# Antibody replacements against a GNAT family N-acetyltransferase

Target, a GNAT family N-acetyltransferase from an Actinomycetes bacterium: MTDVRGAEISIDQLQASEHDEALAVLARAFWPDPVFGFFAKTRVQEHQMLPGAFGAFVADAAPFDKCWAARAGDRVVGAAIWVPPGEMPRTKSREAMLQLRVARLLINGRNRMRGINLLAAVDKVHPHEPHWYLALLGTDPLVQGRGAGGRLLQPVLNIADNDGVLAYLETQKPENIAFYSRHGFTVADEISIEGSPTVWTMRREPR

Starting antibody Fv: VH: QVQLVQSGAEVRKPGASVKVSCKASGDTFGIDFISWVRQAPGQGLEWMGGIILLLDTTNYAQAFQGRVTITANESTSTAYMELSSLRSEDTAIYYCARDDFPDIDSGYWGAGTLVTVSS VL: DIQMTQSPSTLSASIGDRVTITCRASEGISNYLAWYQQKPGKAPKLLIYKASSLQSGAPSRFSGSGSGTDFTLTISSLQPDDFATYYCQQIYSLPMTFGGGTKLEIK

The site centers on a helical stretch of the target, where hydrophobic M97, L100 and A103 lie among polar Q99 and charged R101 and R104. Antibody residues are marked VH or VL, and unmarked residues belong to the target. Numbering is sequential along each chain. Nothing here is measured in a lab: both the structures and the effects of replacements are computed predictions.

## The CDR3 loops and their neighbors

The first step pairs VH D99E with VL Y92R and is predicted to be strongly deleterious. In the starting design, VH D99 forms a salt bridge with R104, while VL Y92 rests against A59 and P63 and hydrogen bonds to the A59 backbone. The variant cannot be placed reliably on the target, so its contacts are unknown.

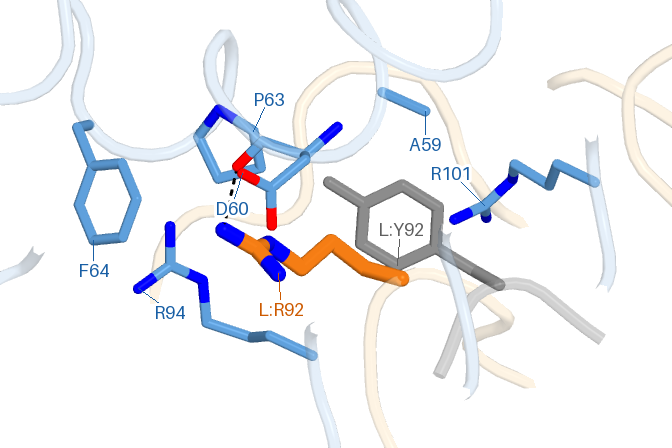
VL Y92R near A59, P63 and R101, with the old side chain gray, the new one orange and target residues blue. These views use one predicted model apiece and draw its polar contacts as dashes; the description keeps to bonds found in a majority of the models.

VH L54D with VL Y92W underperforms badly in silico. A charge replaces the leucine that meets A103, and a bulkier ring replaces the tyrosine. Either could fit poorly, but there is no dependable structure to check.

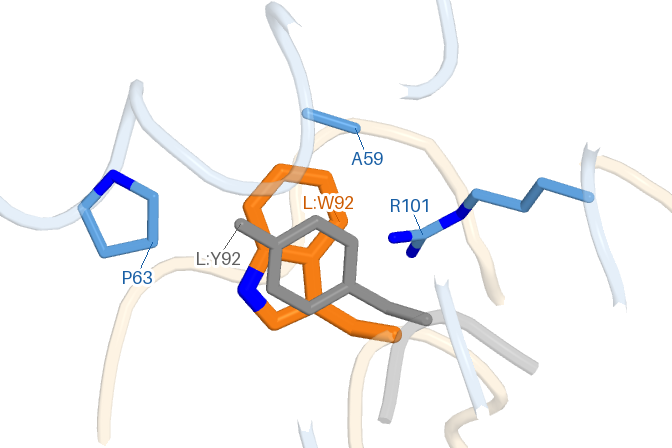
VL Y92W with A59, P63 and R101.

Combining VL I91V with VL Y92W is predicted to destabilize the complex severely. Both original residues hydrogen bond to R101 through their backbones. New side chains could disturb that loop geometry, though the modelled placement is again uncertain.

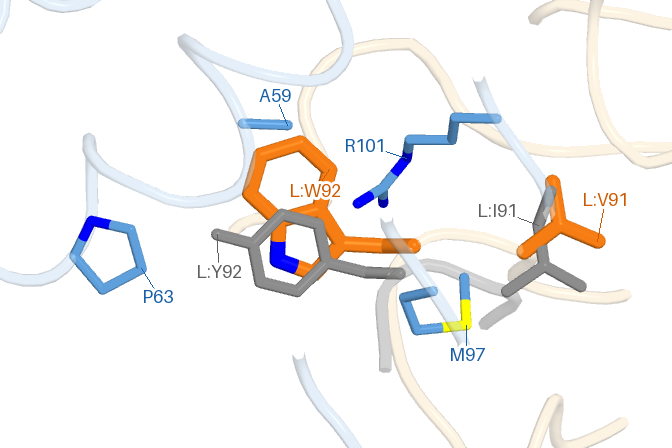
VL I91V and VL Y92W with A59, P63, M97 and R101.

VL Y32K with VL Y92D is predicted to be highly deleterious. Two tyrosines that lie against A59 give way to charged residues, and no trustworthy arrangement emerges. VL Y92 changes in every step up to here, but never alone, so its share of the damage is unclear.

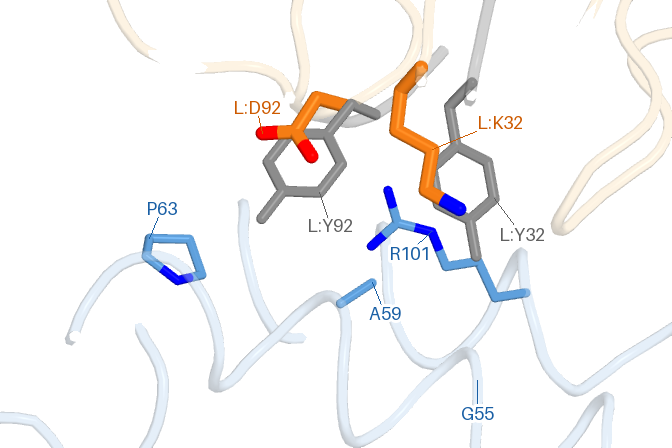
VL Y32K and VL Y92D with G55, A59, P63 and R101.

The next step, VH D103F with VH I104V, is predicted to be roughly neutral. The VH D103 backbone bond to R104 disappears, as does the packing of VH I104 against L100, R101 and R104. Neither new residue keeps a stable contact, but a new backbone bond from VH D99 to R104 may compensate. The starting Fv remains the best design so far.

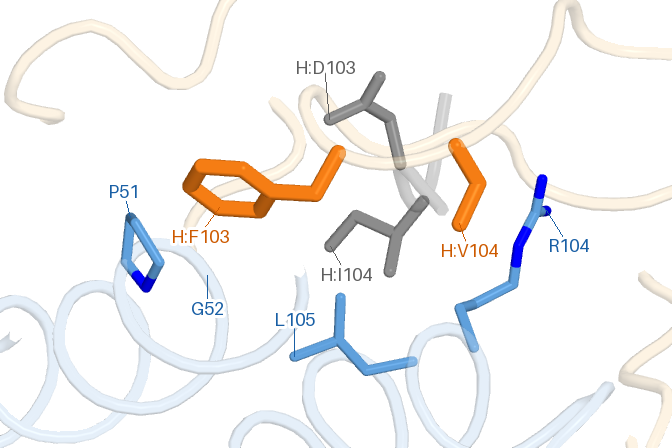
VH D103F and VH I104V near R104 and L105, with the old binder overlaid on the new pose.

VL Y92Q with VL L94W underperforms by a wide margin in silico. VL L94 originally touches M97 and makes a backbone bond to S93. Tryptophan may crowd that spot, but the variant's placement is too uncertain to tell.

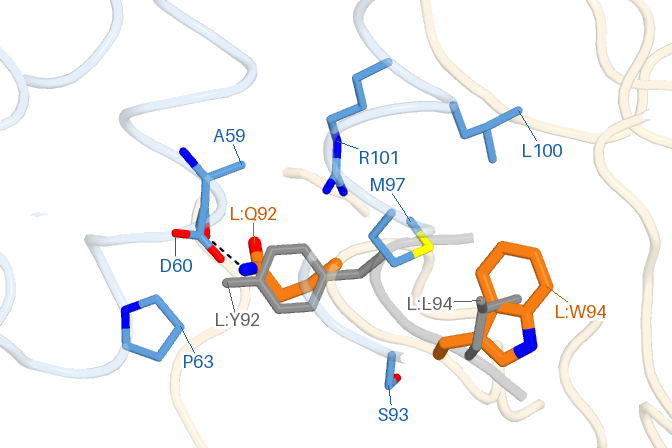
VL Y92Q and VL L94W with A59, P63, S93 and M97.

Together, VH D100R and VL M96F are predicted to stabilize the complex. VH position 100 only grazes R104 before and after. VL F96 keeps the methionine's contact with M97 and also reaches L100, suggesting that a ring covers this hydrophobic patch more fully. Elsewhere, VH F29 meets I107 and VL L94 loses its bond to S93. Both replacements are carried forward.

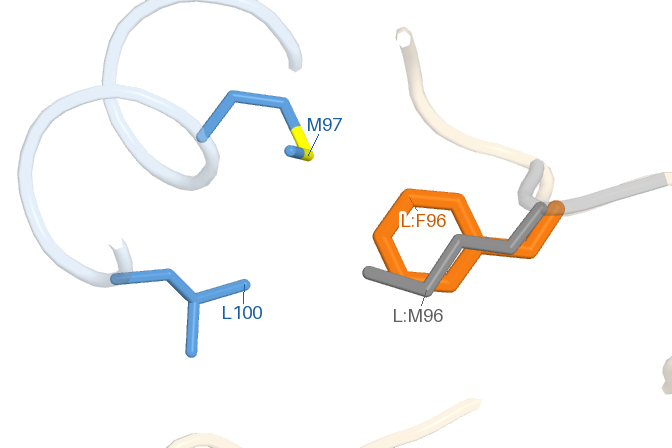
VL M96F with M97 and L100.

## CDR-H2 and the helical face

VH L54Y with VH L55F greatly outperforms the best design so far in silico. Beforehand, VH L54 has no lasting contact and VH L55 meets only Q99. Now VH Y54 lies against A103, L106, I107, R112 and I116 and bonds to R112 through its backbone, while VH F55 covers Q99, V102, A103 and I116.

Hydrogen bonds also form from the VH L53 backbone to R112 and from VH T57 to Q99. The rings probably bury a largely hydrophobic surface that the leucines leave open, outweighing the loss of the VH D99 salt bridge and of VL contacts with A59. Both replacements are kept.

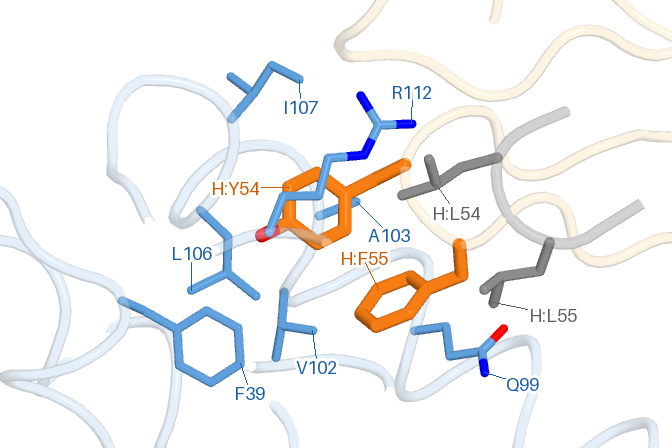
VH L54Y and VH L55F with Q99, V102, A103, L106, I107 and R112.

VH L53D with VH F55Y is predicted to destabilize the complex sharply. VH D53 lacks the leucine's backbone bond to R112, and VH Y55 retains Q99, A103 and I116 but loses V102. VH I52 and VH T57 also stop packing against Q99. The added polarity may unseat the loop.

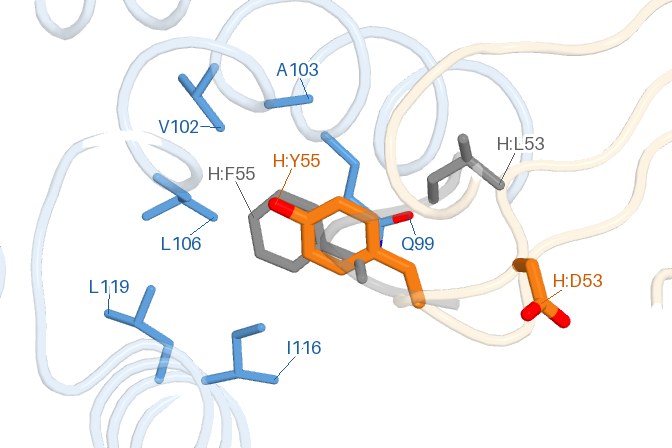
VH L53D and VH F55Y with Q99, V102, A103 and I116.

The step combining VH F55L and VH F101L is predicted to be strongly deleterious. Back as leucine, VH position 55 reaches only Q99, and neighboring VH Y54 loses A103. In CDR-H3, VH L101 keeps a backbone bond to R104 but packs there instead of against L100 and R101. Reduced hydrophobic coverage is a plausible cause at both positions.

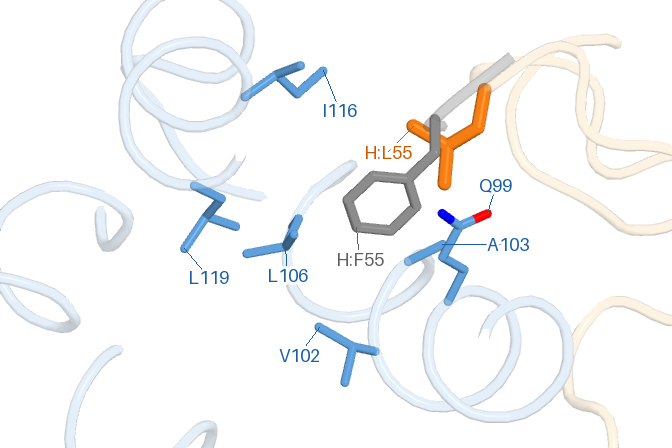
VH F55L with Q99, V102, A103 and I116.

VH I52M with VH T57L underperforms in silico. VH position 52 keeps L100 but trades A96 and Q99 for A103. VH L57 touches A96 and L100, yet cannot make the threonine's hydrogen bond to Q99. The backbone bonds from VH L53 and VH Y54 to R112 also vanish, and renewed VL contacts with A59 and P63 apparently do not make up the difference.

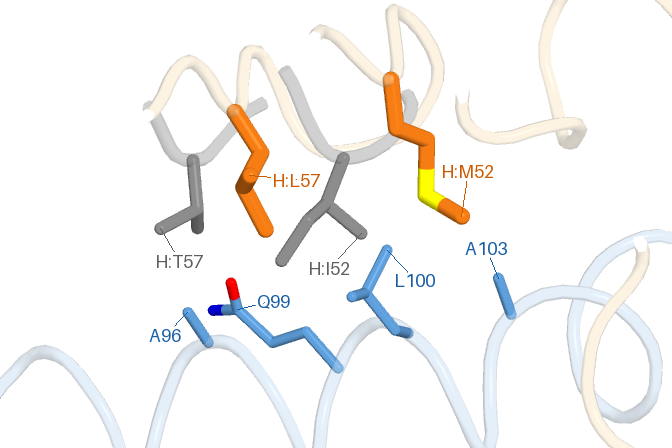
VH I52M and VH T57L with A96, Q99, L100 and A103.

Introducing VH Y54W and VH F55T is predicted to be deleterious. Although larger, VH W54 reaches only Q99 and A103, giving up L106, I107, R112 and I116. VH T55 hydrogen bonds to Q99 in place of the phenylalanine's broad packing. Fit seems to matter more than ring size alone.

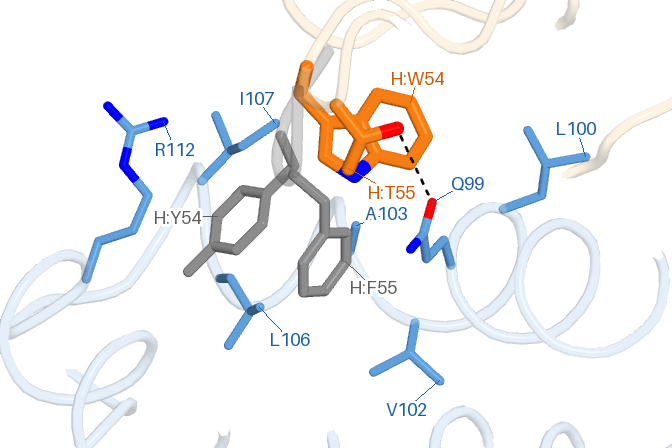
VH Y54W and VH F55T with Q99, A103, L106, I107 and R112.

With VH F55S and VH N59R, the design underperforms heavily in silico. VH S55 bonds to Q99 but no longer covers V102, A103 or I116, and VH Y54 loses I107. VH R59 settles against K92 and A96, which the asparagine only brushes. These gains appear to be a poor exchange for the hydrophobic contacts.

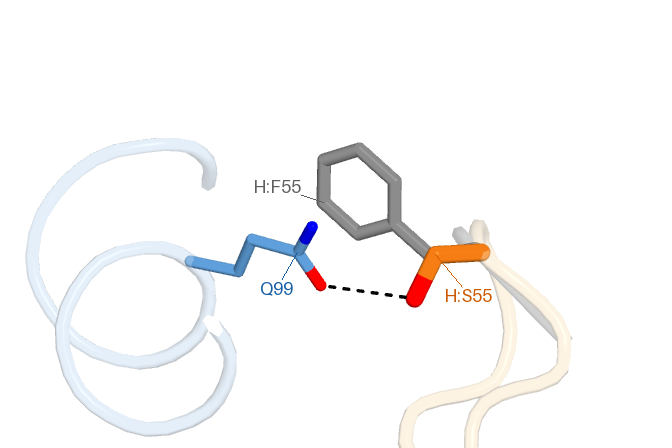
VH F55S beside Q99, with the old binder overlaid on the new pose.

## CDR-L3 and the VH loops

VH T58Y with VL L94S is predicted to destabilize the complex greatly. VH T58 is only marginally in reach of K92, and the tyrosine finds no consistent partner. VL S94 preserves the backbone bond to S93, present again in the best design so far, but loses the leucine's contact with M97. VH F55 also slips off V102. Lost nonpolar packing may account for the result.

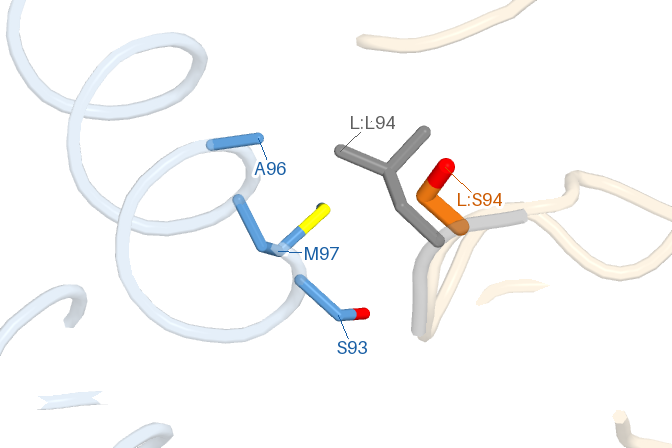
VL L94S with S93, A96 and M97.

The pair VL I91F and VL Y92F is predicted to be beneficial. Both positions only skim M97 before and after, and VL position 92 loses a faint contact with P63, so local contacts do not explain the gain. A new salt bridge from VH D103 to R104 may contribute. The tyrosine's bond to A59 is already absent by this stage, which could make its hydroxyl dispensable. Both replacements enter the best design so far.

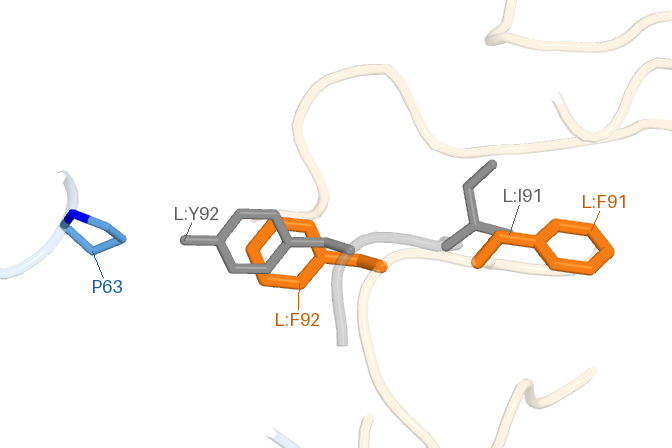
VL I91F and VL Y92F with P63.

VH Y54Q with VH F101I is predicted to be severely deleterious. Of the tyrosine's broad set of contacts, VH Q54 retains only I107, whereas VH position 101 touches L100 with either side chain. R112 also loses its bond to the VH L53 backbone and a salt bridge with framework residue VH E74. The contacts point toward loss of the tyrosine, though this step does not isolate it.

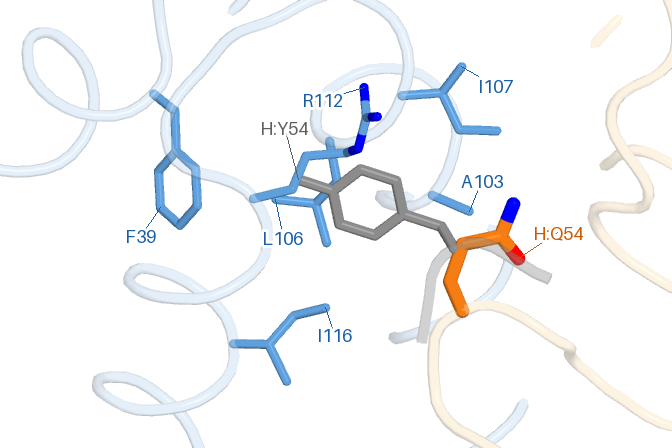
VH Y54Q with F39, A103, L106, I107, R112 and I116.

## The whole interface

The best design overall carries VH L54Y, VH L55F, VH D100R, VL I91F, VL Y92F and VL M96F. It far outperforms the starting Fv in silico, and its interface is modelled with confidence.

Final sequences: VH: QVQLVQSGAEVRKPGASVKVSCKASGDTFGIDFISWVRQAPGQGLEWMGGIILYFDTTNYAQAFQGRVTITANESTSTAYMELSSLRSEDTAIYYCARDRFPDIDSGYWGAGTLVTVSS VL: DIQMTQSPSTLSASIGDRVTITCRASEGISNYLAWYQQKPGKAPKLLIYKASSLQSGAPSRFSGSGSGTDFTLTISSLQPDDFATYYCQQFFSLPFTFGGGTKLEIK

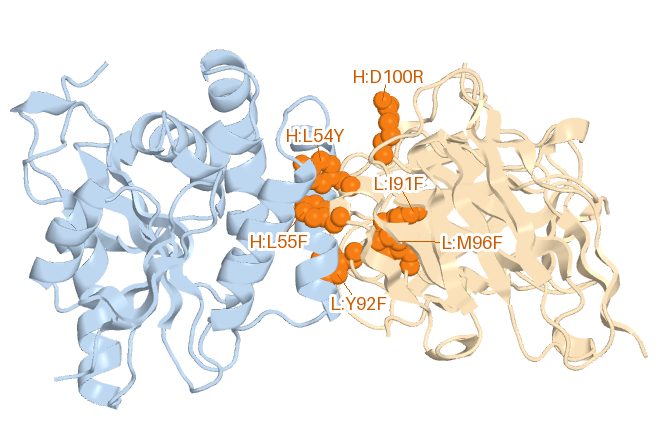
The final complex, with the target pale blue, the binder pale orange and side chains that differ from the start as orange spheres.

The predictions favor broad hydrophobic coverage of the target's helical face, led by tyrosine at VH 54 and phenylalanine at VH 55 over V102, A103, L106, I107 and I116. Around M97 and L100, they favor nonpolar side chains: VL L94, VL F96, VH F33, VH I52 and VH F101. Polar contacts border this patch, with VH T57 bonding to Q99, the CDR-H2 backbone and acidic VH E74 engaging R112, and acidic VH D103 pairing with R104. Phenylalanines at VL 91 and VL 92 are favored together despite little direct contact.

Because the replacements come in pairs, preferences at single positions remain inferences. With that limit, the predictions argue against smaller or more polar residues at VH 55, glutamine or tryptophan at VH 54, serine at VL 94, and changes that pull CDR-H2 away from R112. They also disfavor charged residues, glutamine or tryptophan at VL 92 while that position rests against A59.